# Mutating a helical minibinder against a gp6-like head-tail connector protein

The target was a phage gp6-like head-tail connector protein from Clostridium, possibly just one domain of it.

Target sequence: MNNILEDLKLKLNITWEDQDELLNHIINSSKEYLNYIAGRSIDYTMPFNKSILLECCRYDYNNARELFEINFNRELIALQIKNLVTEVNYDIK

The site was mostly helical, running from Glu69 to Asp91 and also taking in Tyr36 to Arg40. A 64-residue minibinder lay against it, mainly using two helices.

Starting binder: SNATPAERLALGLKAGLRAVEVLRSPGITEERRAEVLRRTEEFIDRIFKEDPVAVLNEFLGDLN

Predicted complex (target, then binder):
Amino acid sequence: MNNILEDLKLKLNITWEDQDELLNHIINSSKEYLNYIAGRSIDYTMPFNKSILLECCRYDYNNARELFEINFNRELIALQIKNLVTEVNYDIK
Amino acid sequence: SNATPAERLALGLKAGLRAVEVLRSPGITEERRAEVLRRTEEFIDRIFKEDPVAVLNEFLGDLN
Repeated sequence: MNNILEDLKLKLNITWEDQDELLNHIINSSKEYLNYIAGRSIDYTMPFNKSILLECCRYDYNNARELFEINFNRELIALQIKNLVTEVNYDIK
Repeated sequence: SNATPAERLALGLKAGLRAVEVLRSPGITEERRAEVLRRTEEFIDRIFKEDPVAVLNEFLGDLN
């Protein structure tokens, strides 16, 4: 069950459906950006990754996309390292 | 000290990729794995408090 659109609408105080196509486009473009920043595809069901995605979407929706990388620089570095390091499986057999 | 946000992201990617390389080393002990993970947390905290290039170089040196 994908709840990213509904969570984004809650974050933006949007209660109607006429912007759903725009919001889905923003979600998809934000995922592309964050995957590029992290160097790999990210699991956005994980709470930390999802929170960063939603903030990126909020900045884009408010025409402030250029400020996101500046204001969330620490979180983006954590995103890079956490997602790279988490993918390393320790050997549990 | 005058790293741009984009330059910090490049340094972060280098740190993460090096950490992965060490974590995948054959025969790595659990003690060394825990140490590497601890140093990645330390890196994240320090890169905004100190000279980012110096922090990265120290991180890379500590993992050799």

Nothing here was measured: the structures were predicted, and every binding outcome was inferred from them. A script chose the mutations, and each step was compared with the template, meaning the best design up to that point.

## Step 1: L9F and L37I

Binder Leu9, in helix 1, packed against target Ile37, Glu69, Leu76 and Ile77 and made a backbone hydrogen bond to Gln80. Binder Leu37, in helix 2, rested on target Val85. The double mutant underperformed badly in silico. It could not be docked with confidence, and this step alone could not say which mutation was responsible.

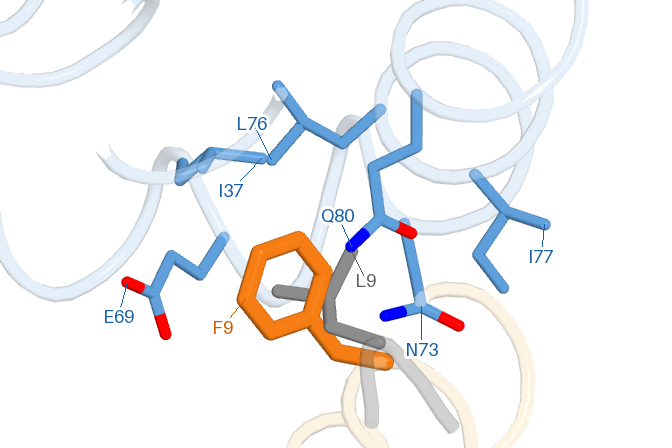
L9F near target Ile37, Leu76 and Ile77, with the old side chain gray, the new one orange and target residues blue. The close-ups each come from a single predicted structure, whose polar contacts are dashed; the description keeps to bonds found in a majority of the models.

## Step 2: L9F

Here the same leucine, nestled by target Ile37 and Leu76, became phenylalanine on its own. Computed binding went down, again without a reliable pose. A rigid aromatic ring probably fitted this spot poorly, and the steeper fall in step 1 suggested that L37I had added a cost.

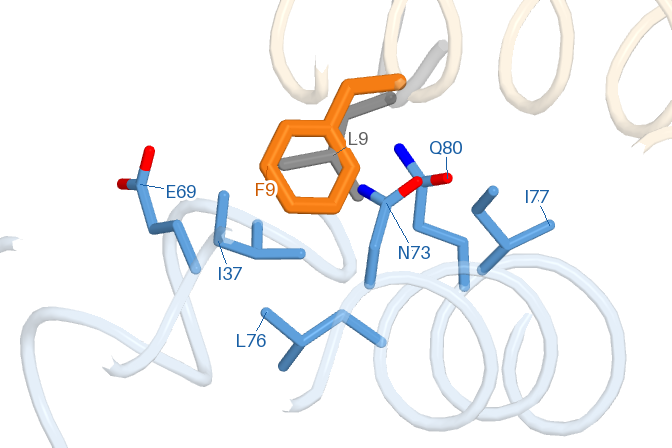
L9F with target Ile37, Glu69, Leu76 and Ile77.

## Step 3: I44Q and I47V

In helix 2, binder Ile44 lay against target Arg74, Ala78 and Ile81, while Ile47 only grazed target Ile77. The pair scored far below the template, and its placement was uncertain. Putting a polar amide on a largely nonpolar patch was a plausible cause, but neither mutation was tested alone.

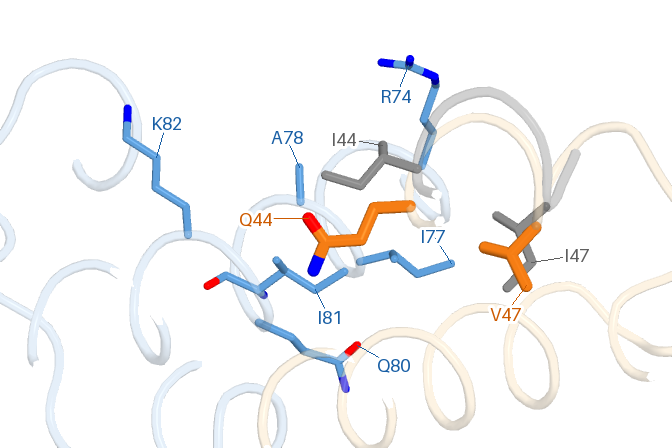
I44Q and I47V overlaid on the template's pose, near target Arg74, Ile77, Ala78 and Ile81.

## Step 4: L9K

Lysine replaced the binder leucine that touched target Ile37, Glu69, Leu76 and Ile77. Predicted binding dropped sharply, leaving no trustworthy pose. Although Glu69 offered an opposite charge, burying an amine among the hydrophobic residues probably cost too much.

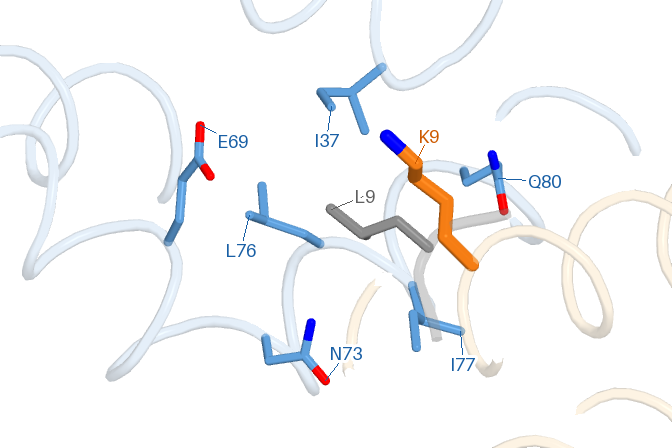
L9K beside target Ile37, Glu69 and Leu76.

## Step 5: L9M

Methionine, nonpolar but unbranched, went into the same cluster in place of Leu9. It underperformed in silico. Met9 kept target Ile37, Glu69, Leu76 and the Gln80 hydrogen bond but lost Ile77, suggesting that shape mattered as well as hydrophobicity.

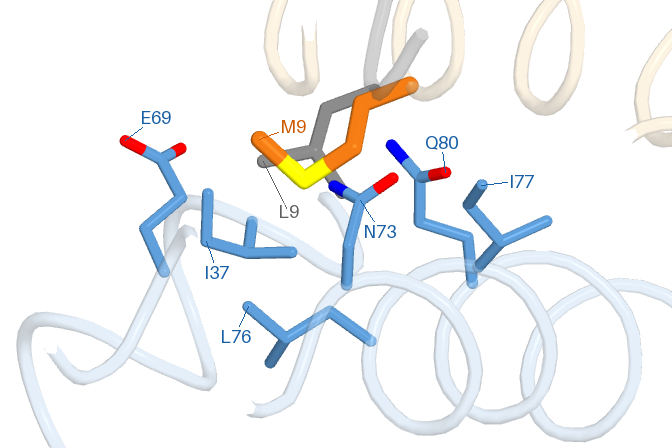
L9M among target Ile37, Leu76, Ile77 and Gln80.

## Step 6: G16I and I44W

Binder Gly16, in helix 1, was only just in reach of target Ile81 and Leu84, and Ile44 sat on target Arg74, Ala78 and Ile81. This variant scored far below the template and had no dependable pose. Both mutations added bulk facing the target helix, so either could have crowded the interface.

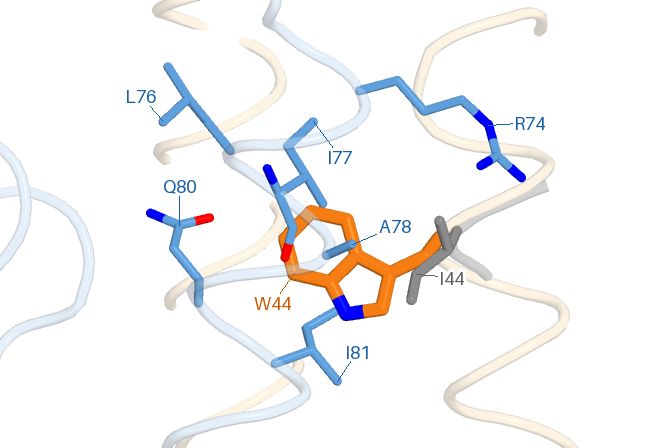
I44W overlaid on the template's pose, near target Arg74, Ala78 and Ile81.

## Step 7: D45Q

Binder Asp45, in helix 2, formed a salt bridge with target Arg74. With glutamine there, computed binding was essentially unchanged, and the template stayed. Gln45 merely brushed Arg74, and binder Ile44 lost its contact with that arginine too. The bridge apparently contributed little, as is common for solvent-exposed ion pairs.

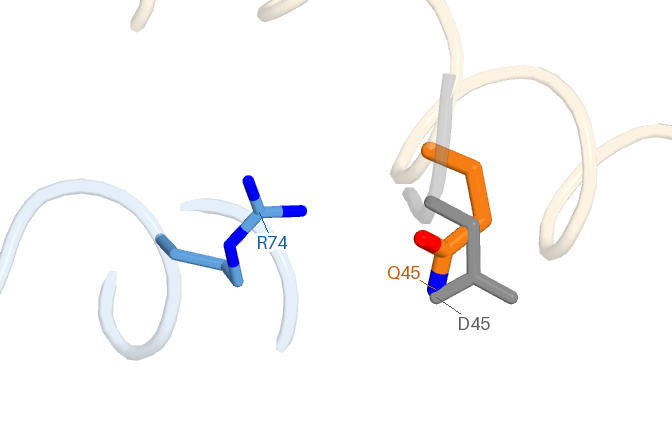
D45Q next to target Arg74.

## Step 8: A6L

Binder Ala6, early in helix 1, made glancing contact with target Glu69. The leucine version scored below the template. Leu6 found no stable partner, so it may just have added exposed hydrophobic surface; the contacts offered no firmer explanation.

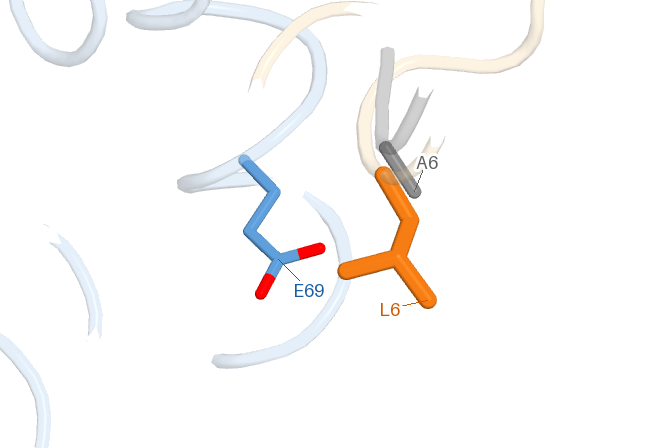
A6L next to target Glu69.

## Step 9: E50R

Binder Glu50 sat in a loop after helix 2, with no lasting target contact. Reversing its charge outperformed the template in silico, and E50R was carried forward. Arg50 made no lasting contact either, so the interface did not explain the gain. Overall charge or the binder's own fold might have played a part.

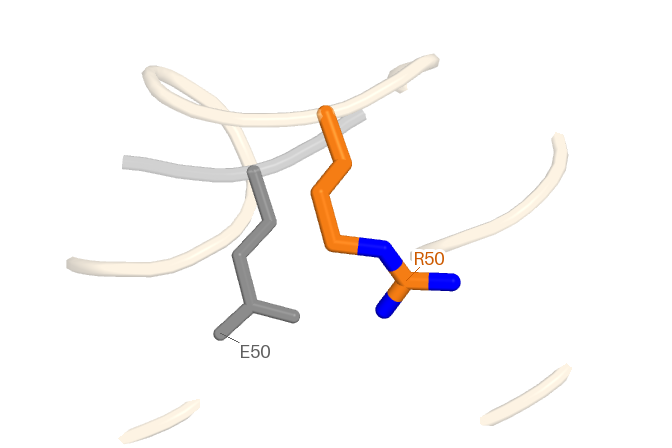
E50R, with no target residue close enough to be drawn.

## Step 10: L13Q

Binder Leu13, in helix 1, lightly touched target Ala38, Gly39, Gln80 and Leu84. With glutamine, computed binding went up by a large margin, and this became the template.

Gln13 hydrogen-bonded to the backbone of target Tyr36 and Ile37 and packed on Ala38 and Gly39. Backbone groups near a helix end often lack partners, and an amide can satisfy them where leucine cannot, which likely explained the gain. Other contacts shifted too: binder Leu23 picked up target Leu84 as Leu17 left it, and binder Ile44 reached target Lys82.

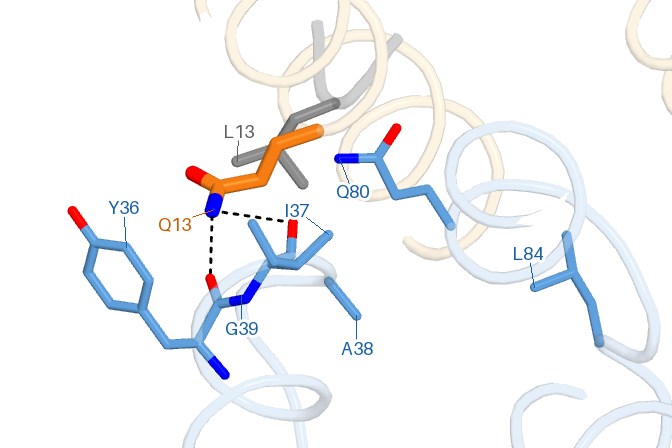
L13Q alongside target Tyr36, Ile37, Ala38 and Gly39.

## Step 11: A15V and E41D

Binder Ala15, in helix 1, skimmed target Ile81, and Glu41, in helix 2, formed a salt bridge with target Lys82. The double mutant scored above the template, and both mutations were kept.

Val15 now packed on Ile81, and the shorter Asp41 preserved the bridge, although binder Phe43 lost Ile81 and Ile44 lost target Arg74. Valine may have filled a small gap, but the credit could not be divided.

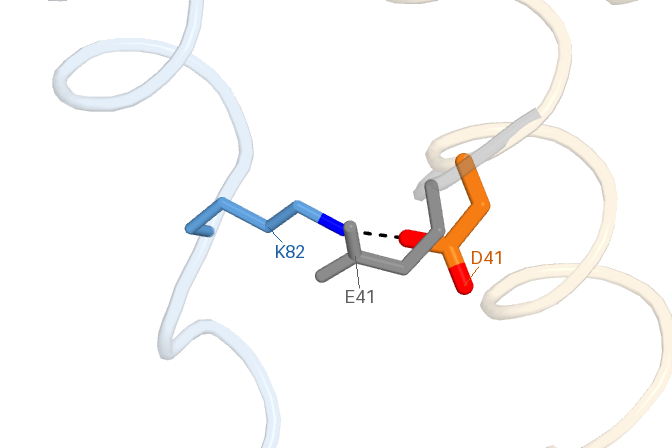
E41D beside target Lys82.

## Step 12: L23I and T40L

Binder Leu23, in helix 1, rested on target Leu84, and Thr40, in helix 2, on target Ile81. Together the mutations underperformed in silico. Ile23 touched target Val88 instead, and Leu40 stayed on Ile81, but binder Val15 lost Ile81 while Asp41 and Ile44 both lost target Lys82. The larger residue at 40 may have displaced its neighbors, though L23I could also have contributed.

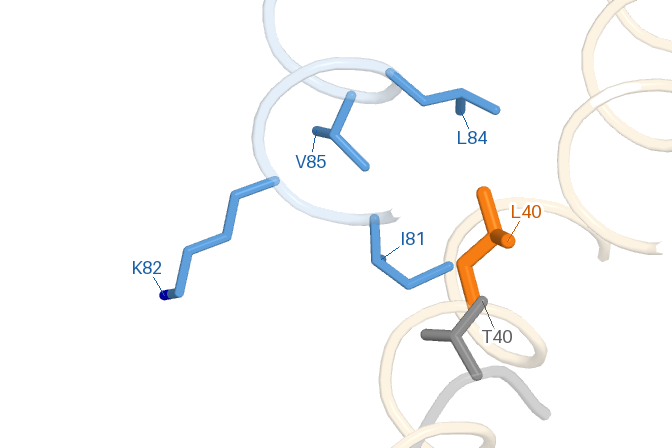
T40L with target Ile81, Lys82, Leu84 and Val85.

## Step 13: L17E and R24K

In helix 1, binder Leu17 packed on target Gly39 and Arg40, while Arg24 lay on target Val88 and formed a salt bridge with Asp91. Computed binding went down. Glu17 made no steady contact, even with Arg40 available, and Lys24 kept Val88 but not the bridge. Binder Gln13 also lost its hydrogen bond to target Ile37. Any of these losses could have mattered.

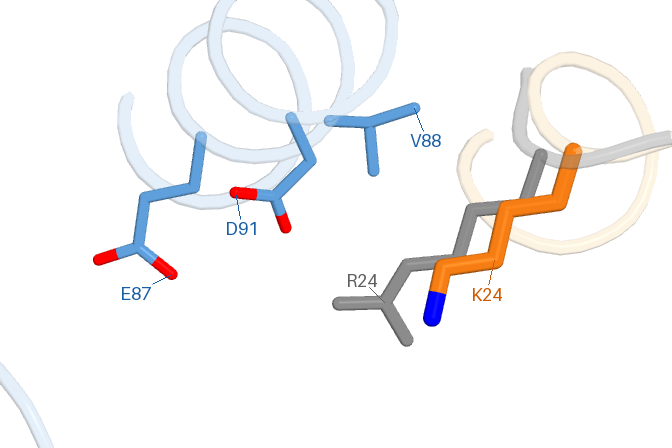
R24K near target Glu87, Val88 and Asp91.

## Step 14: Q13R

Arginine replaced binder Gln13, which had been hydrogen-bonding to the backbone of target Tyr36 and Ile37. The result scored below the template. Arg13 only skirted that segment, without the hydrogen bonds. With leucine also having fared worse, the position seemed to need an amide of the right length rather than just polarity.

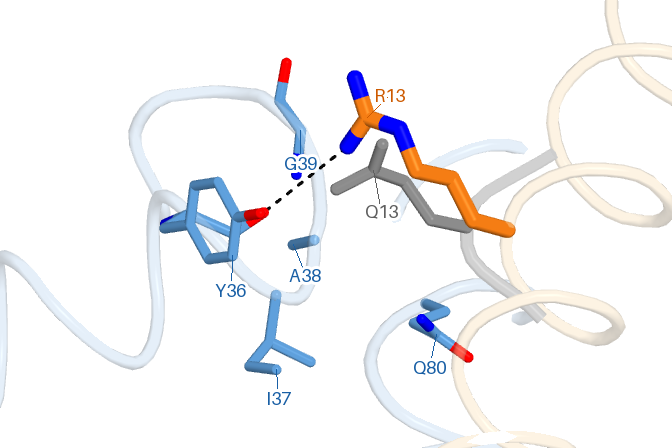
Q13R with target Tyr36, Ile37, Ala38 and Gly39.

## Step 15: L9M

Methionine was tried again, in a template where binder Leu9 touched target Ile37, Glu69 and Leu76 and hydrogen-bonded to Gln80. This time computed binding fell steeply. Met9 retained those contacts and also packed on Gln80, but binder Gln13 lost its hydrogen bonds to the target backbone. Leu9 apparently helped position Gln13, one helical turn away, which would explain a larger penalty than in step 5.

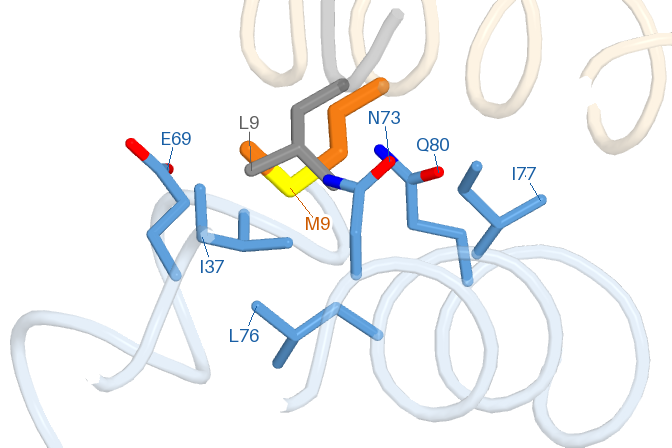
L9M with target Ile37, Glu69, Leu76 and Gln80.

## Step 16: L17F

Binder Leu17, lying against the target loop at Gly39 and Arg40, became phenylalanine. It underperformed the template in silico. Like glutamate before it, Phe17 held no consistent contact, and binder Gln13 slipped off target Ala38. Leucine's size and shape seemed better matched to this loop.

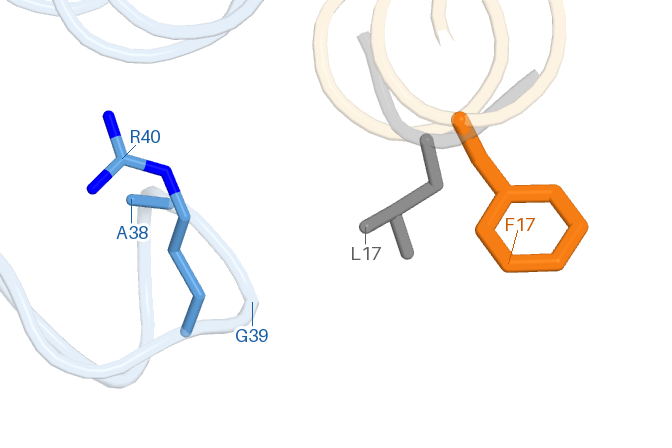
L17F near target Ala38, Gly39 and Arg40.

## Step 17: T40M

Binder Thr40, on target Ile81, was changed to methionine. Predicted binding went down. Met40 kept Ile81 and reached target Leu84 as well, so the contacts did not account for the drop. Taken with step 12, it hinted that a compact side chain suited this position.

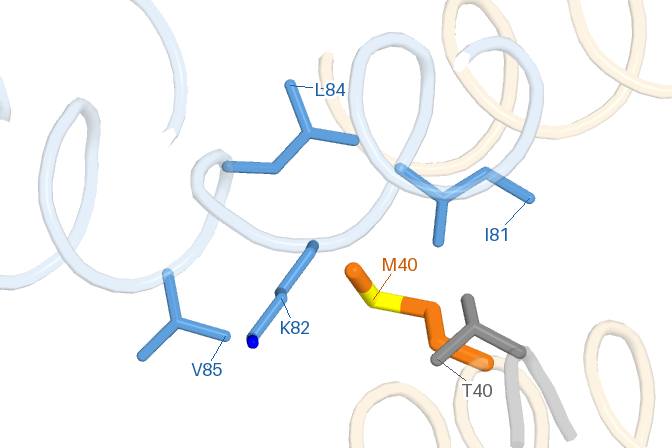
T40M beside target Ile81 and Leu84.

## Step 18: L9H

Histidine took the place of binder Leu9 against target Ile37, Glu69 and Leu76. The variant scored far below the template. His9 held on to only Ile37 and the Gln80 hydrogen bond. Binder Gln13 again lost its hydrogen bonds, and Pro5 lost its backbone bond to target Asn73. A flat, polar ring probably could not seat helix 1 as leucine did.

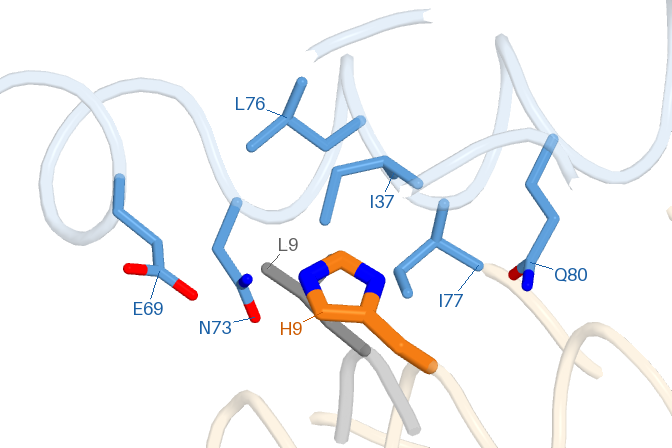
L9H among target Ile37, Glu69, Asn73 and Leu76.

## Step 19: R8W

Binder Arg8, in helix 1, hydrogen-bonded to target Asn73 and packed on Ile77. Tryptophan underperformed heavily in silico. Trp8 touched both residues but lacked the hydrogen bond, and binder Phe48 lost contact with both. The bulky indole likely gave up a polar interaction while crowding out an existing aromatic one.

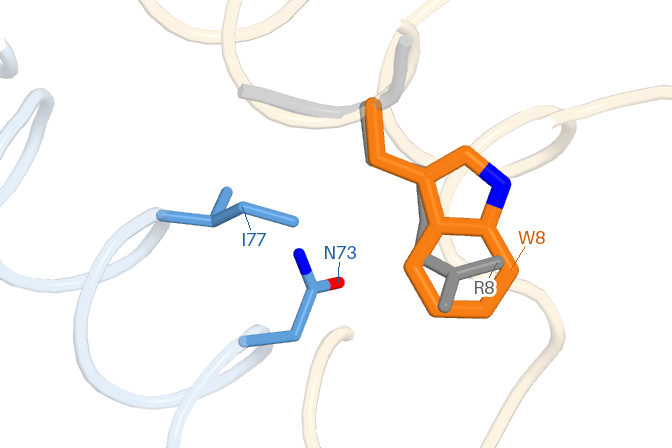
R8W with target Asn73 and Ile77.

## The best design

The best design came from step 11 and carried L13Q, A15V, E41D and E50R. It far outperformed the starting binder in silico, with a confidently predicted interface.

Final sequence: SNATPAERLALGQKVGLRAVEVLRSPGITEERRAEVLRRTDEFIDRIFKRDPVAVLNEFLGDLN

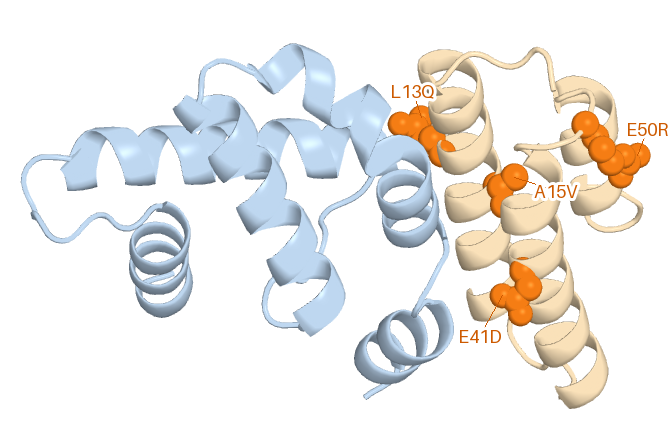
The final complex, with the target pale blue, the binder pale orange and the side chains that differ from the start as orange spheres.

## What this target wants from a binder

The predictions favored a helix 1 anchored by binder Arg8, Leu9 and Gln13. Position 8 did better with arginine, hydrogen-bonding to target Asn73, than with tryptophan. Position 9 preferred branched, aliphatic leucine against target Ile37 and Leu76 over every alternative tried. Position 13 preferred an amide that could reach the backbone of target Tyr36 and Ile37, the largest single gain. Leucine at 17 suited the adjoining loop.

Along the target helix, the favored design covered Ile77, Ile81, Leu84 and Val85 with binder Val15, Val20, Leu23, Leu37, Thr40, Phe43, Ile44 and Phe48, though most were never tested individually. Binder Arg24 and Asp41 paired with target Asp91 and Lys82, while the Asp45 salt bridge looked dispensable. Arg50 helped for reasons the contacts did not reveal.

The predictions argued against aromatic rings at binder positions 8, 9 and 17, a positive charge at 9 or 13, extra bulk at 6 or 40, and mutations that pulled Gln13 off the target backbone.